# Designing a minibinder for an Rha family transcriptional regulator

The target was an Rha family transcriptional regulator from Enterobacterales.

Target sequence: MTMQSNNIDLMNDKLVDMVFITEFTGLSDKWFYKLISEGKFPKPIKLGRSSRWKESELKEWLYERIEQSRL

Starting binder sequence: SLEEFKRKLEEAMEQVLARLREKVPPEVAEAVREDFKKVIEEADPYEPLPGYAELMMELAKKYPEYAEEIKRAFIAFGFRLLALIDEARNQ

Folding the sequences together gives this model.
Amino acid sequence: MTMQSNNIDLMNDKLVDMVFITEFTGLSDKWFYKLISEGKFPKPIKLGRSSRWKESELKEWLYERIEQSRL
Amino acid sequence: SLEEFKRKLEEAMEQVLARLREKVPPEVAEAVREDFKKVIEEADPYEPLPGYAELMMELAKKYPEYAEEIKRAFIAFGFRLLALIDEARNQ
């Protein structure tokens, strides 16, 4: 059994940007950037000058906040 | 007020459902709507709302062909819910 041969995890990660997030949610990017500036939102993955987030991390963060299992 | 909070949630639900209906059959969209209505019924910006992820997972299991669309609808509505909770809590 091969540990660390999990390219499947990397291939299944979906990266989204702020444009996708705002269109997807209908919320203003200002709402998200306020949370980022306050350290209350997942930190972005930097791809050059662009910011991306793993959809799985956004989902996990979201459910913890709604269900009050926050960090 | 709780009444205004729930009214805004109804509006958010309709926006999310409008987009979902473009991607799934009507019975799937209606099932999601029924779950969102339950969430709105129980929601209070000052109380925990357990079981949100569980609702999503059960529905995705029921309609595996549309699991991605269902997941994304719950994520979208979840963000709307969280933003309204933040708004209510931050006065």

Every structure and every shift in binding described here came from computation, with nothing measured in the lab.

1. The first mutant carried F79M in the binder's helix 4, where the phenylalanine sat among target residues T25, F32, F41, W61 and L62. The modelled interaction got weaker, and the starting design remained the running best. Methionine still reached T25, F32 and W61 but lost F41 and L62, suggesting that a flexible chain filled this hydrophobic pocket less fully than the ring.

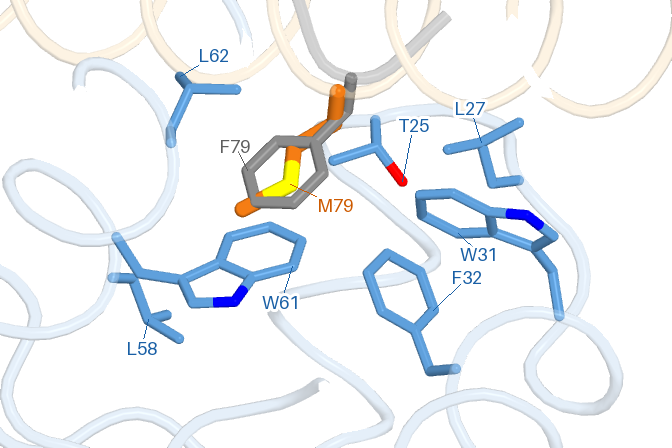
F79M among target residues including T25, F32, W61 and L62, with the old side chain gray, the new one orange and the target's residues blue. The close-ups each come from a single predicted structure, whose polar contacts are dashed; the text counts only contacts that most of the models share.

2. R72K changed a helix 4 arginine that touched target F24, formed a salt bridge with target E55 and lay near the positive target K14. This mutant ranked higher and became the running best. Lysine kept only the F24 contact, while binder D86 gained a salt bridge with target K34. Relief of charge repulsion, along with the new pairing, may have outweighed the lost bridge.

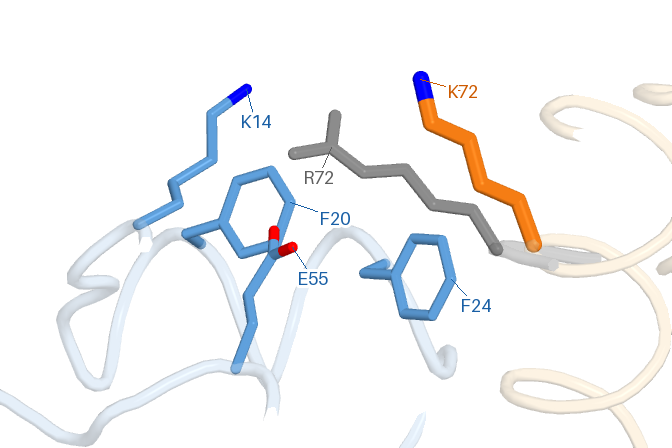
R72K beside target K14, F20, F24 and E55.

3. Y46H, A76L, R80I and A83I came together. Binder Y46, in a loop, had no lasting target contact; on helix 4, A76 touched target F24, R80 touched target L27, and A83 met target L27 and W31. The calculation strongly disfavored the set, and it was dropped. The binder could no longer be placed reliably. Larger residues at the alanine sites may have crowded the interface, but no single swap could be blamed.

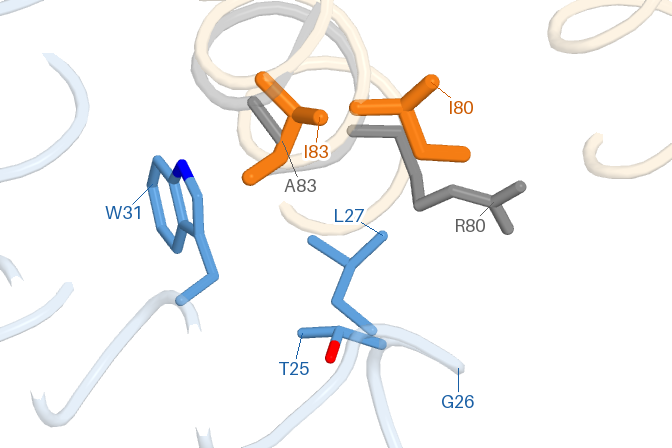
A83I and R80I with target T25, G26, L27 and W31.

4. This mutant combined G51R, F79Y, L81I and L82W. The binder's loop residue G51 grazed target E67, F79 occupied its pocket, L81 leaned on target I66, and L82 lay among target W31, W61, L62, R65, I66 and L71. The modelled interface deteriorated sharply, so none was kept. Y79 added a hydrogen bond to the target's L58 backbone, but R51 and I81 made no lasting contact, and W82 gained target L35 while losing L62, I66 and L71. Binder L49 and Y52 also lost their backbone hydrogen bonds to the target, perhaps because extra bulk shifted the binder.

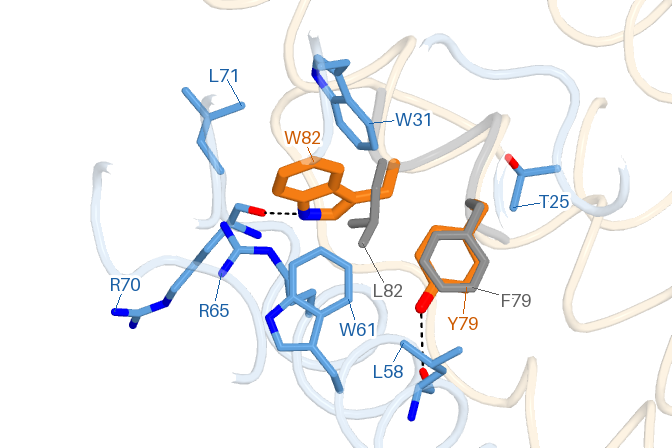
F79Y and L82W among target residues including W31, L58, W61 and R65.

5. G78S added a small polar side chain where a helix 4 glycine had just brushed target L62 and I66. The swap was predicted to be very damaging and was discarded. No dependable bound arrangement emerged. The helix probably passed so close to the target here that even serine did not fit.

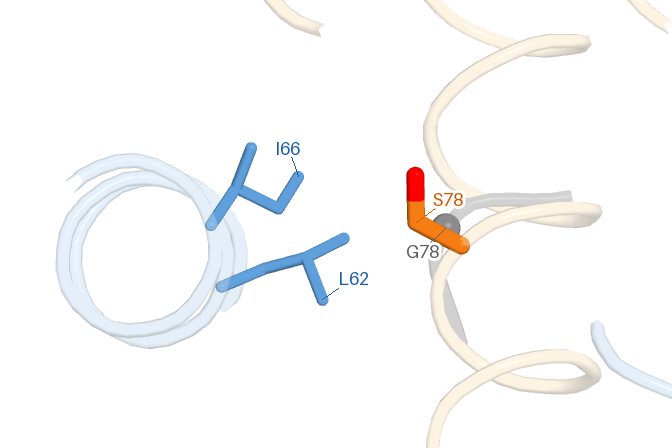
G78S next to target L62 and I66.

6. E47K reversed the charge of a binder loop residue that made a backbone hydrogen bond with target S69. The ranking hardly moved, and the running best kept E47. Lysine had no persistent target contact, which suggested that neither the bond nor the negative charge contributed much.

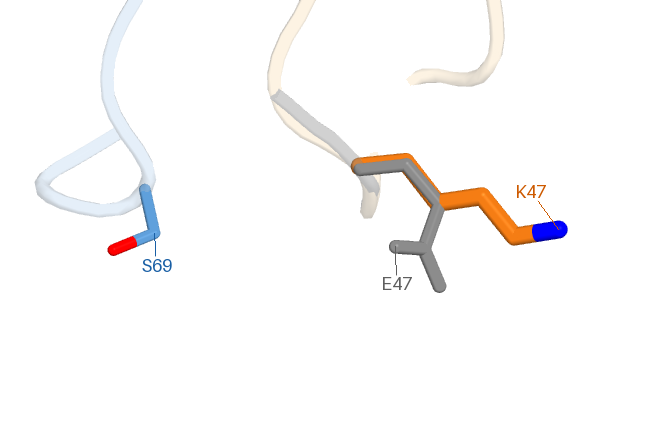
E47K near target S69.

7. I75Q put a polar residue on helix 4, where isoleucine rested against target F24, K59 and L62. It was predicted to be tolerated, without displacing the running best. Glutamine kept those neighbours and hydrogen-bonded to target Y63, but binder P48, L49 and Y52 lost their packing against target Q68, I66 and E67, respectively. The gain and losses may have cancelled.

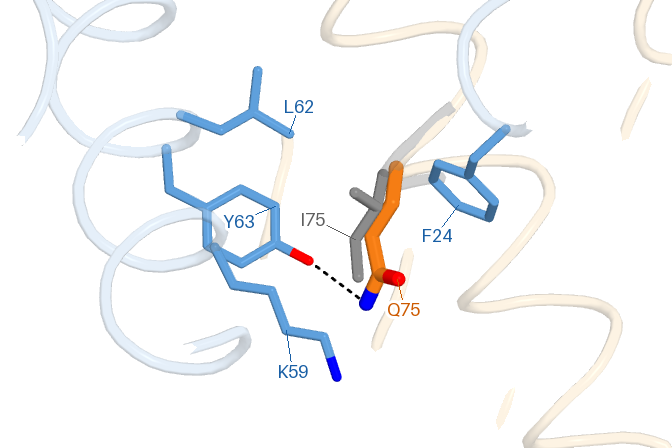
I75Q with target F24, K59, L62 and Y63.

8. A76Y replaced the helix 4 alanine that lay against target F24. The modelled interaction got much weaker, so alanine stayed. Tyrosine touched both F24 and target T25, but binder R19 lost its hydrogen bond to the target's E23 backbone, and binder D86 lost its bridge to target K34. The large ring seemed to wedge the partners out of alignment.

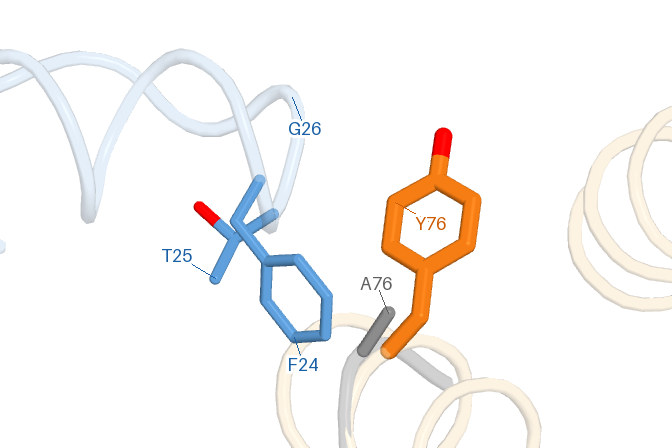
A76Y beside target F24, T25 and G26.

9. L81G removed the helix 4 side chain that leaned on target I66. This mutant ranked lower and was set aside. Glycine made no stable contact with the target. The lost hydrophobic packing was a likely cause, and glycine's flexibility may also have loosened the helix.

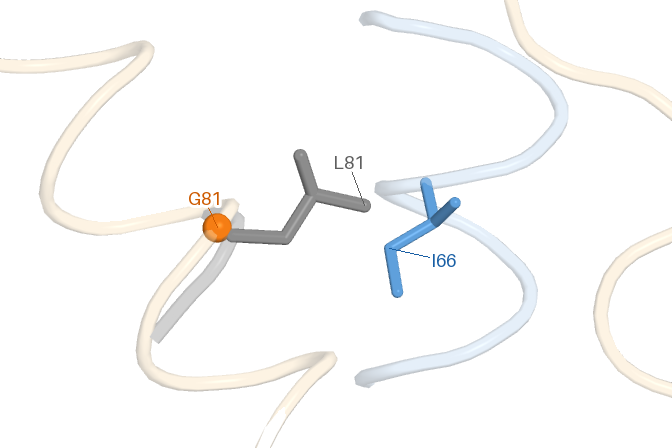
L81G next to target I66.

10. D86E lengthened a helix 4 aspartate that hydrogen-bonded to target W31, paired with target K34 and touched target L71. The modelled interface deteriorated greatly, and D86 was retained. Glutamate preserved the hydrogen bond and salt bridge, but it lost L71 and came close to the negative target E38. One extra methylene apparently carried the same charge into less welcoming surroundings.

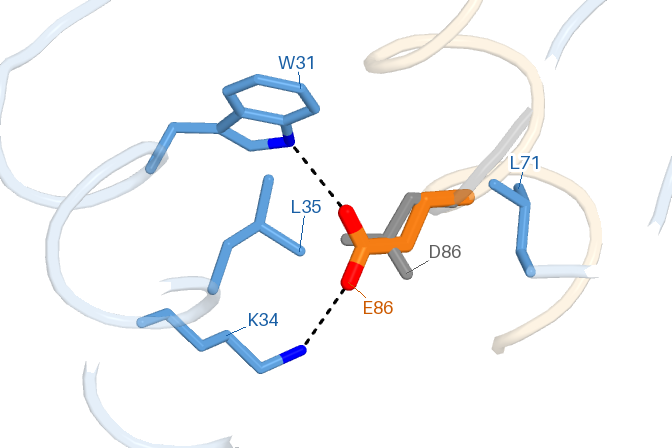
D86E with target W31, K34, L35 and L71.

11. L49F altered a binder loop leucine that held target I66 through both packing and a hydrogen bond between the backbones. The calculation had no real preference, leaving the running best unchanged. Phenylalanine kept the hydrogen bond but lost the packing, so that side-chain contact appeared to matter little.

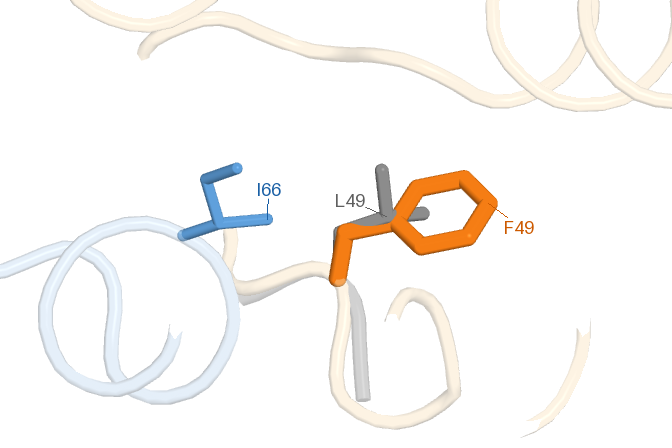
L49F beside target I66.

12. L49E exchanged the same leucine, with its packing and backbone bond to target I66, for a charged residue. The mutant ranked about level with the running best and was not adopted. Glutamate maintained both contacts. A bond between backbones needs no particular side chain, which may explain why such different residues were accepted here.

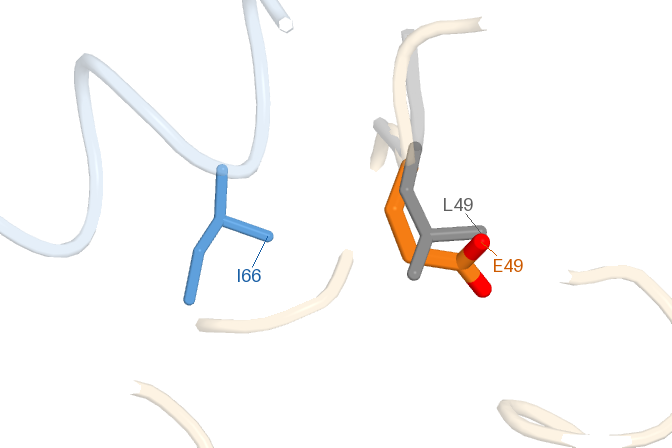
L49E beside target I66.

13. K72A trimmed the helix 4 lysine that touched target F24. The modelled interaction was essentially unchanged, and K72 stayed. Alanine still reached F24. A positive charge therefore seemed unnecessary here, and the earlier gain from R72K probably owed more to removing arginine than to adding lysine.

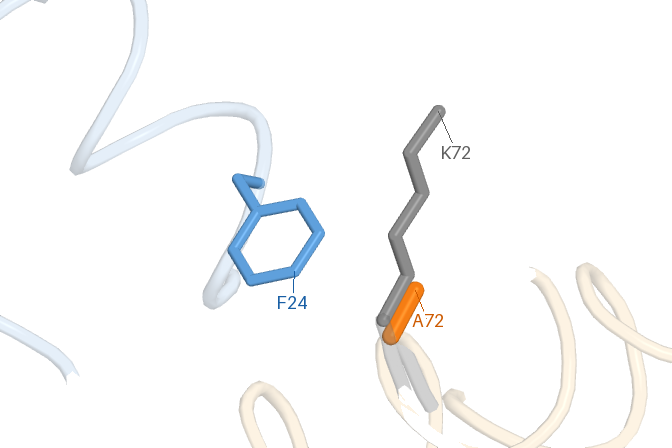
K72A next to target F24.

14. R80F, L82K, D86E and R89I all fell on helix 4. Binder R80 had touched target L27, L82 had filled the patch around target W31 and W61, D86 had bonded to target W31 and K34, and R89 had hydrogen-bonded to the target's S69 backbone. The mutant ranked far lower and was abandoned. Its position on the target was too uncertain to read contacts from. D86E had already been costly alone, and a lysine in the largely hydrophobic patch plausibly added to the harm.

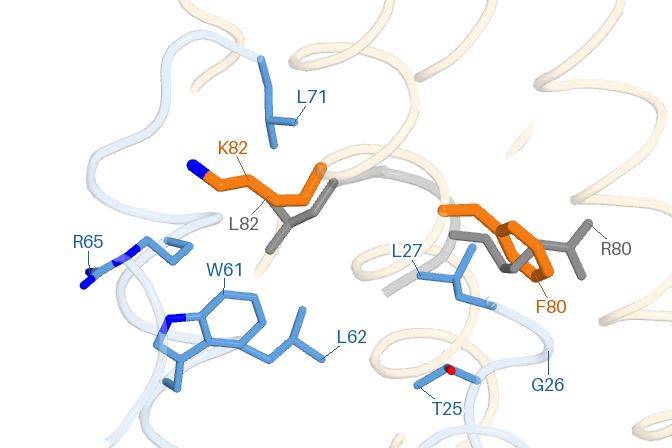
L82K and R80F among target residues including L27, W61, L62 and R65.

15. The next mutant joined R19N, Y52F, M56E and F79M. On the binder's helix 1, R19 hydrogen-bonded to the backbone of target E23 and F24. On helix 3, Y52 met target Y63, I66 and E67, and M56 touched Y63; F79 sat in its pocket. The combination was predicted to be tolerated but brought no gain and was not kept. N19 lost contact, while F52 and M79 retained their predecessors' partners. E56 formed a salt bridge with target K59 and a hydrogen bond with Y63. Binder K71 now touched K59 and paired with target E55, though binder E68 also neared that negative charge. The new contacts may have offset the cost F79M had shown alone, or methionine may have fitted better here, since it kept target L62.

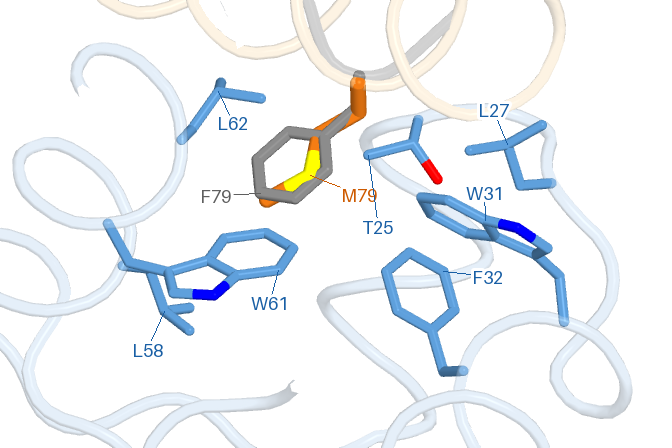
F79M with target residues including T25, F32, W61 and L62.

16. I75A shrank the helix 4 isoleucine that rested against target F24, K59 and L62. The calculation favored it, making it the new running best. Alanine touched only F24. Binder L49 also lost its backbone bond to target I66, and binder P48 and Y52 lost packing against target Q68 and E67, respectively. These losses did not explain the gain, though alanine's strong preference for helices may have helped.

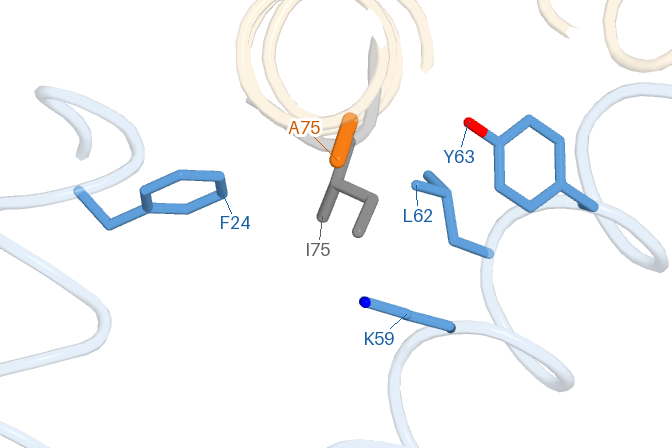
I75A with target F24, K59, L62 and Y63.

17. L2S, L49I, A53G and A83R were tried together. Binder L2, on helix 1, had no regular target contact, and L49 now only skimmed target I66, E67 and S69. A53 on helix 3 touched target Y63, and A83 on helix 4 met target L27 and W31. The modelled interface improved, and all four swaps entered the running best. I49 restored the backbone bond and packing with I66, G53 made a backbone hydrogen bond with E67, and binder P48 regained target Q68. R83 kept L27 and W31, while S2 remained out of contact. A better-seated loop was a plausible cause, but no swap was tested alone.

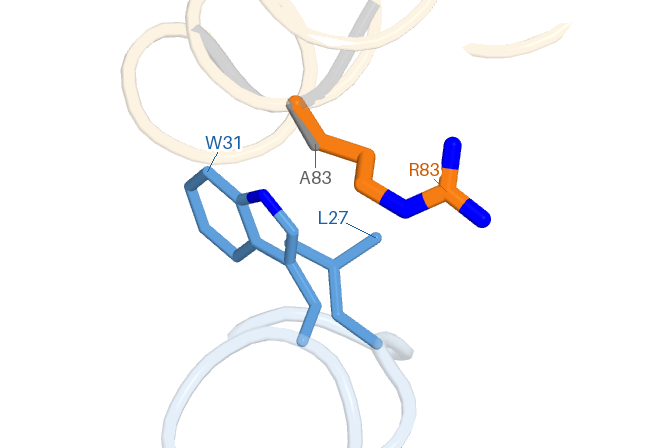
A83R beside target L27 and W31.

18. G78R put a long, charged side chain in place of the helix 4 glycine that lightly met target L62 and I66. It was heavily disfavored by the calculation, and glycine stayed. No reliable placement of the binder was found. As with serine, the likeliest reason was a lack of room.

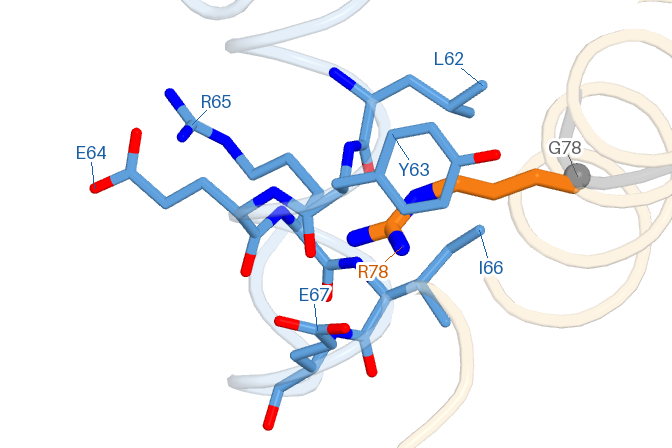
G78R, laid onto the earlier design's pose, with target residues L62 through E67.

The overall best design was mutant 17, which ranked far higher than the start and carried L2S, L49I, A53G, R72K, I75A and A83R. Its interface was predicted with confidence.

Final binder sequence: SSEEFKRKLEEAMEQVLARLREKVPPEVAEAVREDFKKVIEEADPYEPIPGYGELMMELAKKYPEYAEEIKKAFAAFGFRLLRLIDEARNQ

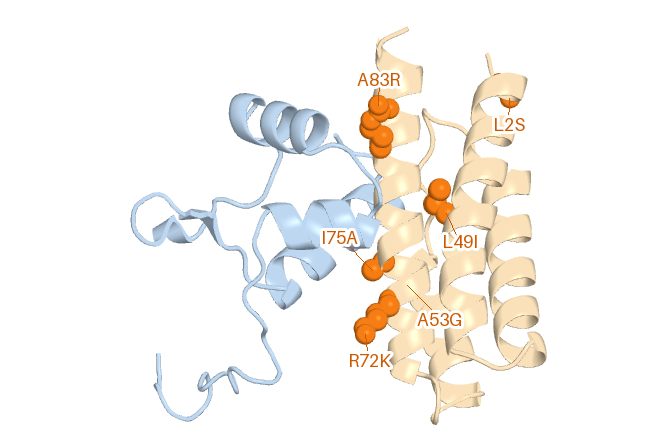
The whole final complex, with the target pale blue, the binder pale orange and the side chains that differ from the start as orange spheres.

For this target, the predictions favored a binder whose helix 4 laid hydrophobic side chains across the surface formed by target W31, F32, W61, L62 and I66. Phenylalanine at binder position 79 and leucine at 81 each beat the single swap tried there. Leucine at 82 made broad contacts, though it was changed only in combinations. Beside this core, the calculation preferred glycine at 78, a small alanine at 76, and a short aspartate at 86 to meet target W31 and K34.

The binder's loop and helix 3 ran along target Y63 to S69, relying partly on backbone hydrogen bonds, and binder positions 47 and 49 accepted quite different side chains. Near target F24, the predictions favored alanine at binder position 75 and lysine or alanine over arginine at 72. The changes they argued against most clearly were adding a side chain at 78, putting a bulky ring at 76 and lengthening the acid at 86.